The binder covered a patch of the antiterminator LoaP, from an unclassified Paenibacillus, where a helix bearing tyrosines, an isoleucine and charged side chains lies beside exposed loops. All structures and outcomes here were computed from predicted interfaces, not measured.

Target sequence: MNWYVIYVQTGYEEIVQRYIKYKYQGEYTTLTPKRMLFEKRDGKYVSVIRKMFPGYVFIQYNMDNYSYHLINDLPKVRKILCNGLDFIHVDADEMNPILDLLDTNGIIGDSAAKMNAATTEFISGPLKGREHLICKINKHTRRAKIRLELLGETKMIDLGFKLDGML

Starting nanobody: QVQLQESGGGLVQPGGSLRLSCAASGRISSDDLMSWFRQAPGKEREFVAVAGGGGDKSFYADSVQGRFTVSRDDAKNTVYLQMNSLKPEDTAVYYCAIFKKESDDPSKFYWGQGTQVTVSA

This is the structural model for those sequences.
Amino acid sequence: MNWYVIYVQTGYEEIVQRYIKYKYQGEYTTLTPKRMLFEKRDGKYVSVIRKMFPGYVFIQYNMDNYSYHLINDLPKVRKILCNGLDFIHVDADEMNPILDLLDTNGIIGDSAAKMNAATTEFISGPLKGREHLICKINKHTRRAKIRLELLGETKMIDLGFKLDGML
Amino acid sequence: QVQLQESGGGLVQPGGSLRLSCAASGRISSDDLMSWFRQAPGKEREFVAVAGGGGDKSFYADSVQGRFTVSRDDAKNTVYLQMNSLKPEDTAVYYCAIFKKESDDPSKFYWGQGTQVTVSA
């Protein structure tokens, strides 16, 4: 069963997921991938959850013209990508790395790292064993930038990590 | 936190009409979506209608298209559902819901307590 992207007006991803759930009863799986980060608010660091792909709702379904039109007519939906009569799905080589990073709630949690001046080593969390995805580490902001492919485009996504000791 | 209170439910004969109202606590922005859902006994809750804000088009479930009209009054923080040509199949508890675009709540979605609509001879 293939994955597709529903392009929605930014900020309305969750309500579109809810309209699909309540209108179409049970045959669809939807996902809005998210990641945990630390952000400074009012002088304090807080843990926050941010969308990985604002404006995107992922749907797993055997897409046909009827369901395409039903989803396309929902409020705040802009489009589902297609090429003529063919619906454009997300390749498994693109979707699987995203799914592998997510927990059961659809969230990429924080990783833990040990570091010194020259080296960062991930000891737990989603980035442990997936360091091949990382293209840049910002030790100051505790962010690892990963490279993913989605619908033929490169996406650069920051993931959070915490320091859990020295090397 | 938004609290919602529905009113206007009741017993009506087939072909009759009812008007539901739902008042929300606090300010409702034109970016927010105000919706109606319903749940019949033994069934899953289903979408009925959403009132668009800021000039957006309203949207209806196929089963009620042409019979129900949703509207909103943002100055009163209220959404309405005018139900005409009621059928026994419309019997359900009707729920008001609001989606707050600007909310720290992960769901961003708030439910009312519901109001009973019964359509029978």

Numbering is sequential along each chain, not by an antibody scheme. Initially, the nanobody's CDR1 lay against target Tyr12, Ile15, Tyr19 and Lys76, CDR2 reached the Asp73–Lys76 stretch, and CDR3 covered the region from Gly11 to Arg18. Framework Phe37 and Phe47 rested on target Tyr22.

## Candidate 1

For the Asp31→Ile and Phe59→Asp variant, predicted affinity declined. In the starting template, Asp31 in CDR1 made a backbone hydrogen bond to target Tyr12, while Phe59 in CDR2 lay against target Lys23, Asp73, Leu74 and Pro75. The variant could not be placed reliably. A carboxylate near Asp73 might be repelled, but either substitution could have been responsible.

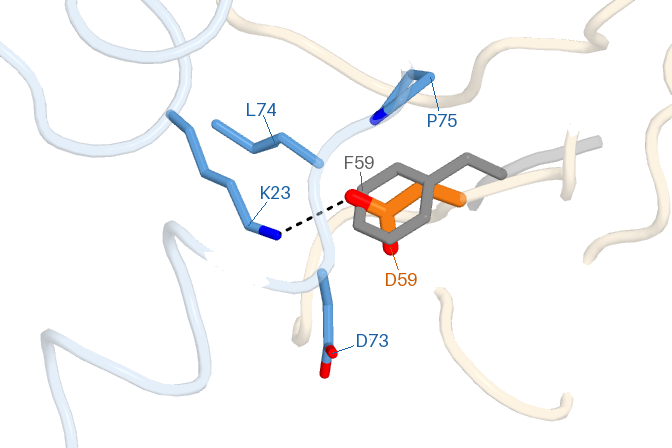
Phe59→Asp beside target Lys23, Asp73, Leu74 and Pro75, with the old side chain gray, the new one orange and target residues blue. Throughout, dashed lines are the polar contacts of just the one model drawn; only those that persist from model to model count as bonds in the text.

## Candidate 2

With Ser103→Asn, Lys108→Ala and Phe109→Glu in CDR3, binding was expected to be better. Glu109 replaced aromatic packing against target Ile15 and Arg18 with a salt bridge to Arg18. Ala108 gave up target Glu14 but removed a positive charge near target Lys51; position 103 made no consistent contact either way. The pose shifted, pairing binder Lys57 with target Asp73. Better charge matching plausibly helped, and all three substitutions entered the template.

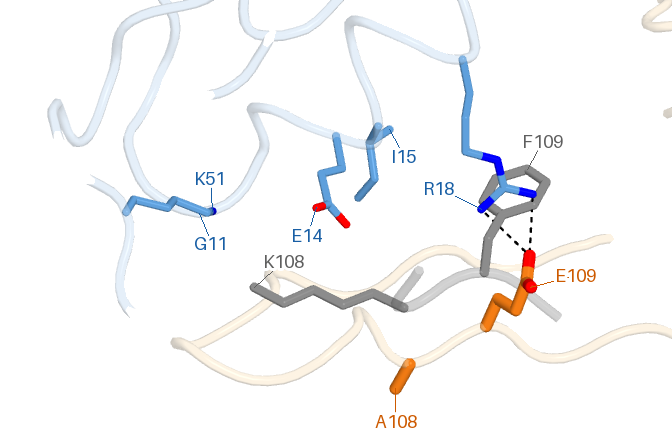
Phe109→Glu and Lys108→Ala with target Glu14, Ile15, Arg18 and Lys51.

## Candidate 3

The modelled grip of the Asp31→Thr, Asp56→Glu and Phe99→Leu variant was far looser than before. Both template aspartates formed salt bridges with target Lys76, and Phe99 in CDR3 covered target Ile15, Arg18 and Tyr19. No dependable pose emerged, so the effects of lost charge, a longer acid and a missing ring could not be separated.

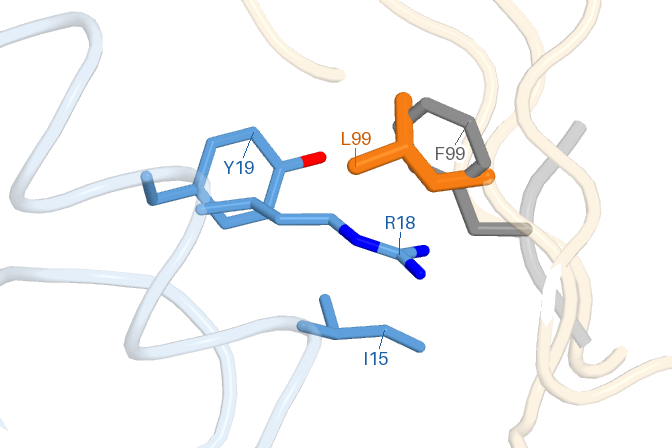
Phe99→Leu with target Ile15, Arg18 and Tyr19.

## Candidate 4

Built into the template, Asp31→His and Asp104→Glu greatly loosened predicted binding. His31 kept the backbone hydrogen bond to target Tyr12 but lost both the hydrogen bond and the salt bridge to Lys76. In CDR3, Glu104 did not maintain the aspartate's bridge to target Arg50. Either broken ion pair could have contributed.

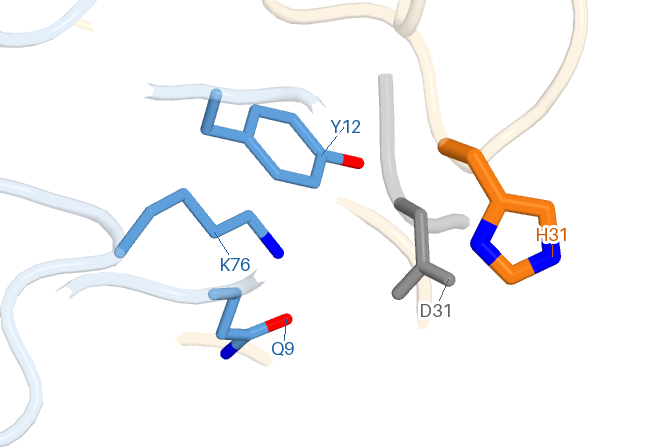
Asp31→His with target Gln9, Tyr12 and Lys76.

## Candidate 5

With Leu33→Trp and Lys100→Ile, the binder was predicted to hold the target much less firmly. Leu33 in CDR1 sat among target Tyr12, Tyr19 and Lys76; tryptophan also reached Ile15 and Pro75, while position 100 stayed peripheral. However, binder Val50 left target Pro75 and the Lys57 bridge to target Asp73 broke, suggesting that the bulky indole displaced CDR2.

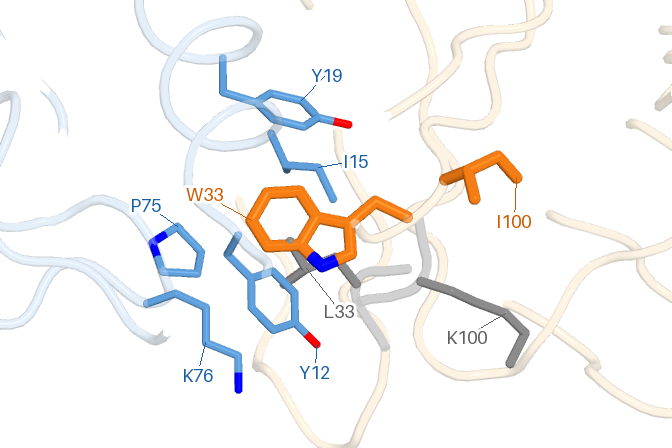
Leu33→Trp and Lys100→Ile with target Tyr12, Ile15, Tyr19, Pro75 and Lys76.

## Candidate 6

The binder bearing Lys57→Phe and Lys101→Leu was computed to stick far worse than the template. Lys57 in CDR2 had paired with target Asp73, which phenylalanine cannot do, and Lys101 in CDR3 had lain along target Gly11 and Tyr12. The missing salt bridge was a plausible cause, but the variant's pose was uncertain and neither change was tested alone.

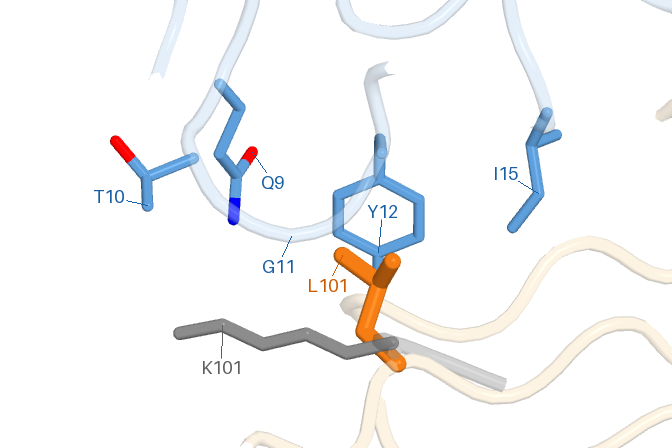
Lys101→Leu laid onto the template's pose, near target Gly11 and Tyr12.

## Candidate 7

For the Asp104→Ile variant, predicted affinity fell steeply. This single substitution removed the carboxylate that paired with target Arg50, and left no trustworthy pose. In this template, the position apparently needed an acid more than a branched hydrocarbon.

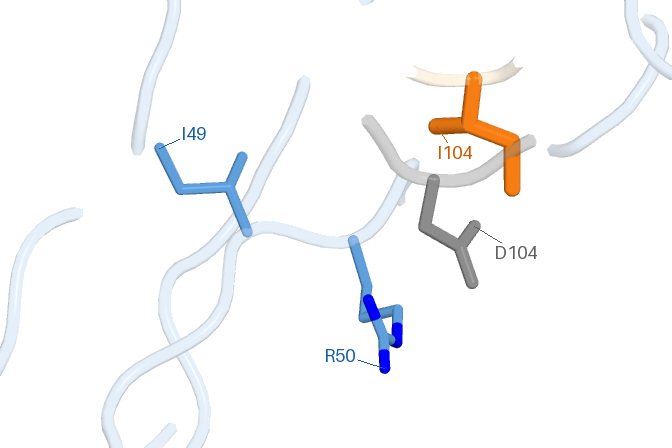
Asp104→Ile laid onto the template's pose, with target Ile49 and Arg50.

## Candidate 8

With Lys101→Pro, Glu102→Leu and Asp104→Glu, binding was expected to be comparable, and the template was kept. Pro101 still met target Gly11 and Tyr12, and this time Glu104 bridged to target Arg50. Leu102 retained a backbone hydrogen bond with Gly11; it lost a salt bridge to target Lys51 but removed an acid near target Glu13 and Glu14, effects that may have cancelled.

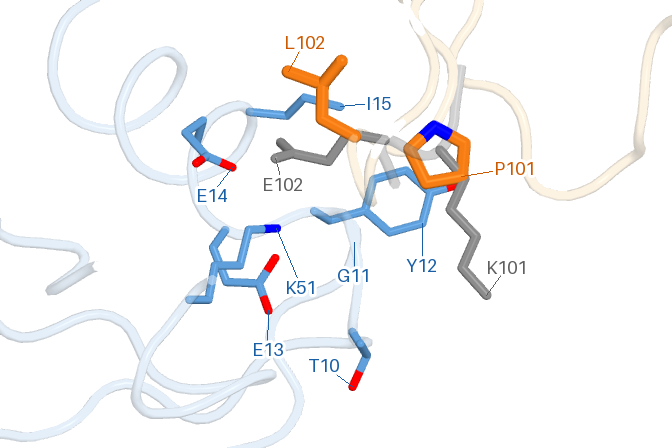
Glu102→Leu and Lys101→Pro with target Gly11, Tyr12, Glu13, Glu14 and Lys51.

## Candidate 9

The modelled grip of the Lys101→Pro variant was no tighter or looser than before. Proline lay against target Gly11 and Tyr12 as lysine had, implying that this contact did not need a positive charge. The template kept its lysine.

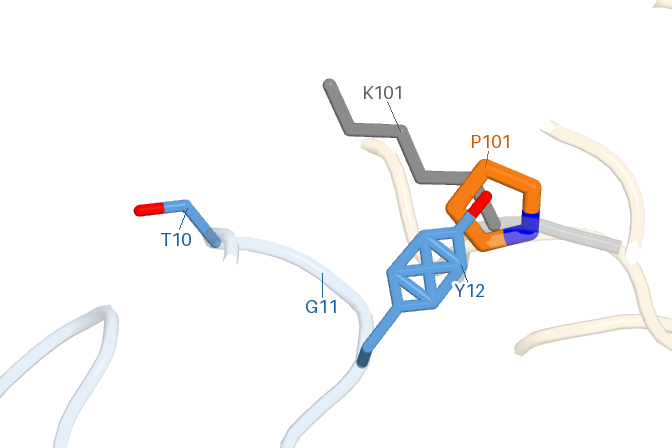
Lys101→Pro with target Thr10, Gly11 and Tyr12.

## Candidate 10

Introduced alone, Asp56→Met sharply loosened predicted binding. This CDR2 aspartate had nestled against target Pro75 and Lys76, hydrogen bonding to the lysine's backbone and pairing with its charge. The variant had no reliable pose, but methionine is a poor replacement in either polar role, which probably explained the loss.

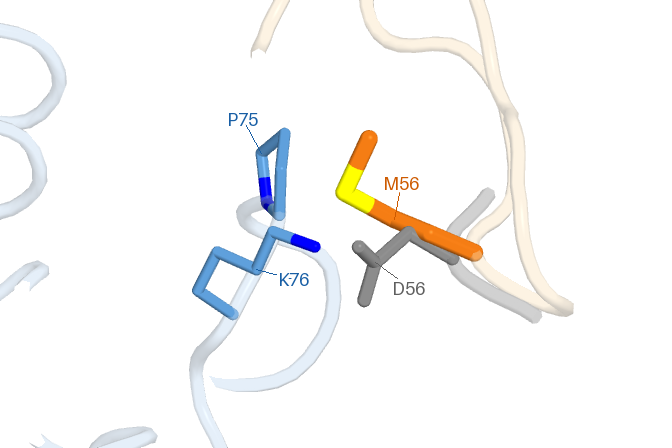
Asp56→Met laid onto the template's pose, with target Pro75 and Lys76.

## Candidate 11

With Phe99→Tyr, the binder held the target more firmly in the prediction and became the template. The ring kept target Ile15 and Arg18 but left Tyr19, which binder Phe59 picked up as the pose shifted. Some contacts disappeared, including binder Ser35's hydrogen bond to Tyr19. The new hydroxyl had no evident partner, so the contacts did not readily explain the gain.

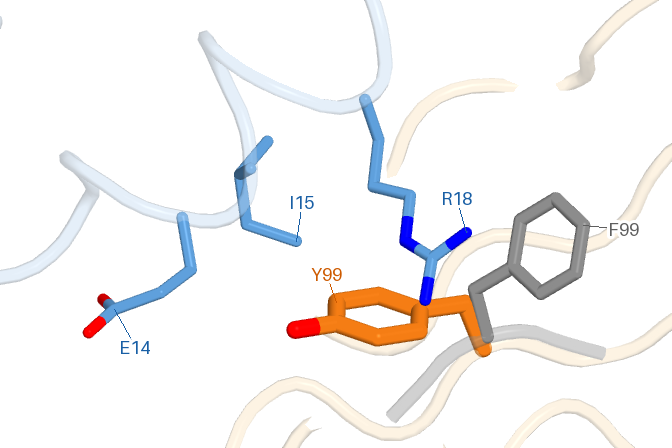
Phe99→Tyr with target Glu14, Ile15 and Arg18, the old binder laid onto the new pose.

## Candidate 12

The binder bearing Glu102→Ile and Asp104→Glu was predicted to stick better than the template, and both substitutions were carried forward. In the shifted pose, neither original residue consistently touched the target. Nor did Ile102, and Glu104 only grazed target Lys51, leaving the improvement without a clear structural explanation.

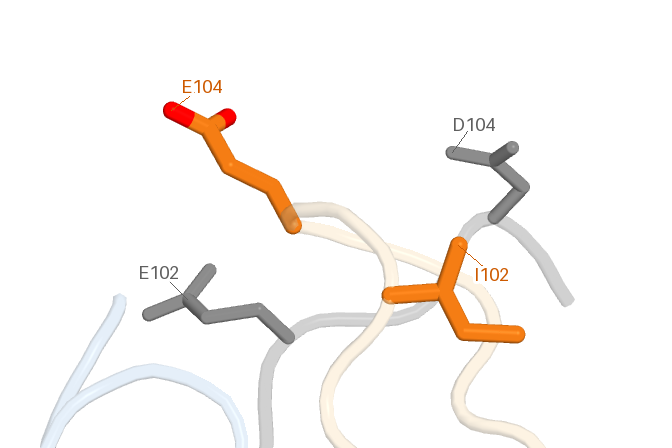
Asp104→Glu and Glu102→Ile, the old binder laid onto the new pose, with no target residue close enough to draw.

## Candidate 13

For the Gly53→Trp variant, computed affinity dropped substantially. Gly53 in CDR2 had just brushed target Lys76. Tryptophan found no lasting contact, and binder Asp31 and Asp56 both lost their hydrogen bonds to that lysine. A large side chain here probably distorted the loops around it.

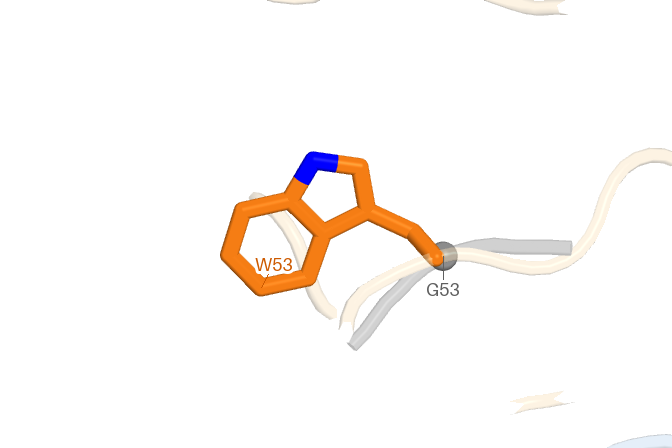
Gly53→Trp, with no target residue near enough to show.

## Candidate 14

With Leu33→Asp and Asp56→Pro, binding was expected to be far poorer. Asp33 gained a hydrogen bond to target Tyr19 and a salt bridge to Lys76, but abandoned Tyr12 and Ile15. Pro56 disengaged, and the salt bridges from binder Asp31 and Lys57 vanished too. The new ion pair apparently could not repay the lost packing and polar network.

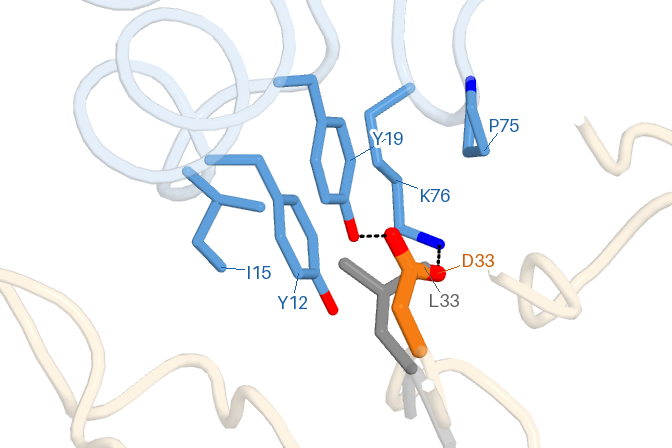
Leu33→Asp with target Tyr12, Ile15, Tyr19, Pro75 and Lys76.

## Candidate 15

The predicted grip of the Asp56→Tyr and Tyr99→Val variant was much looser than before. Tyr56 still touched target Pro75 and Lys76, but without the hydrogen bond or salt bridge. Tyr99, which in this template lay against target Tyr12 and Ile15, gave way to a valine that reached only Ile15. Both losses may have mattered.

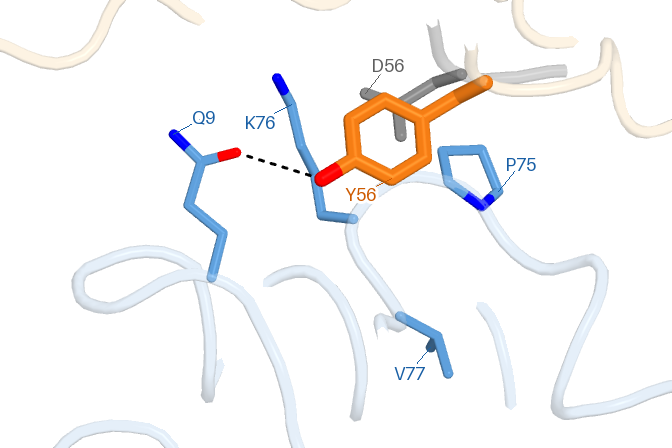
Asp56→Tyr with target Gln9, Pro75, Lys76 and Val77.

## Candidate 16

Engineered into the template, Gly53→Glu and Glu109→Tyr loosened modelled binding. Tyr109 exchanged the salt bridge with target Arg18 for packing against Ile15 and Arg18. Glu53 found no stable partner, while binder Asp56 lost its packing and hydrogen bond at target Pro75 and Lys76. That echoed the disturbance with Trp53, although either substitution could have contributed.

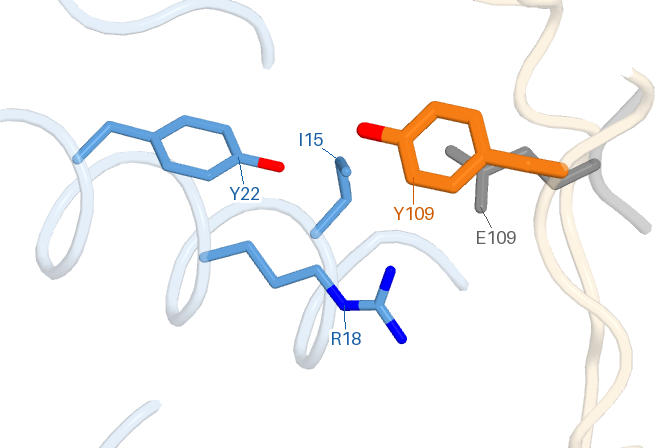
Glu109→Tyr with target Ile15, Arg18 and Tyr22.

## The resulting design

The best design overall was candidate 12, predicted to bind far better than the start, with a confidently modelled interface. It carried Phe99→Tyr, Glu102→Ile, Ser103→Asn, Asp104→Glu, Lys108→Ala and Phe109→Glu, all in CDR3.

Final sequence: QVQLQESGGGLVQPGGSLRLSCAASGRISSDDLMSWFRQAPGKEREFVAVAGGGGDKSFYADSVQGRFTVSRDDAKNTVYLQMNSLKPEDTAVYYCAIYKKINEDPSAEYWGQGTQVTVSA

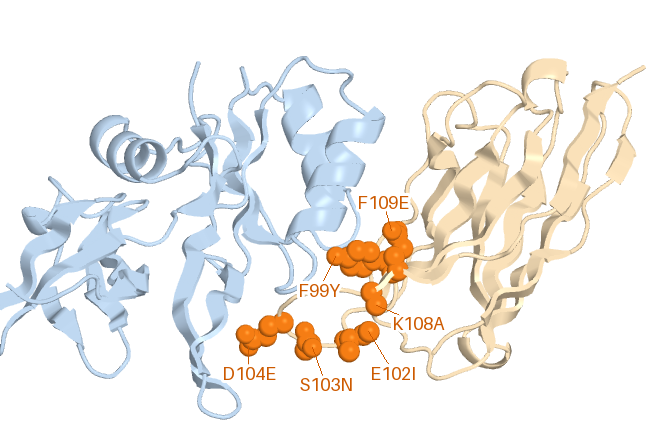
The final complex, with the target pale blue, the binder pale orange and side chains that differ from the start as orange spheres.

## What this surface wanted

The predictions favored a hydrophobic centre ringed by complementary charges. Binder Leu33, Val50, Phe59 and Tyr99 together covered target Tyr12, Ile15 and Tyr19, with framework Phe37 and Phe47 on Tyr22. At position 99, tyrosine outperformed phenylalanine.

Around that centre, they favored binder Asp31 and Asp56 for target Lys76, Lys57 for target Asp73 and Glu109 for target Arg18. Of these, only Asp56 was tested in isolation. Position 101 accepted lysine or proline, and position 104 was best kept acidic, although its bridge to Arg50 was absent from the final pose.

The predictions argued against replacing Asp56, adding a large side chain at Gly53 or making position 104 hydrophobic. Less directly, they disfavored tryptophan or aspartate at 33, smaller aliphatic residues at 99, and trading the surrounding salt bridges for more hydrophobic contact.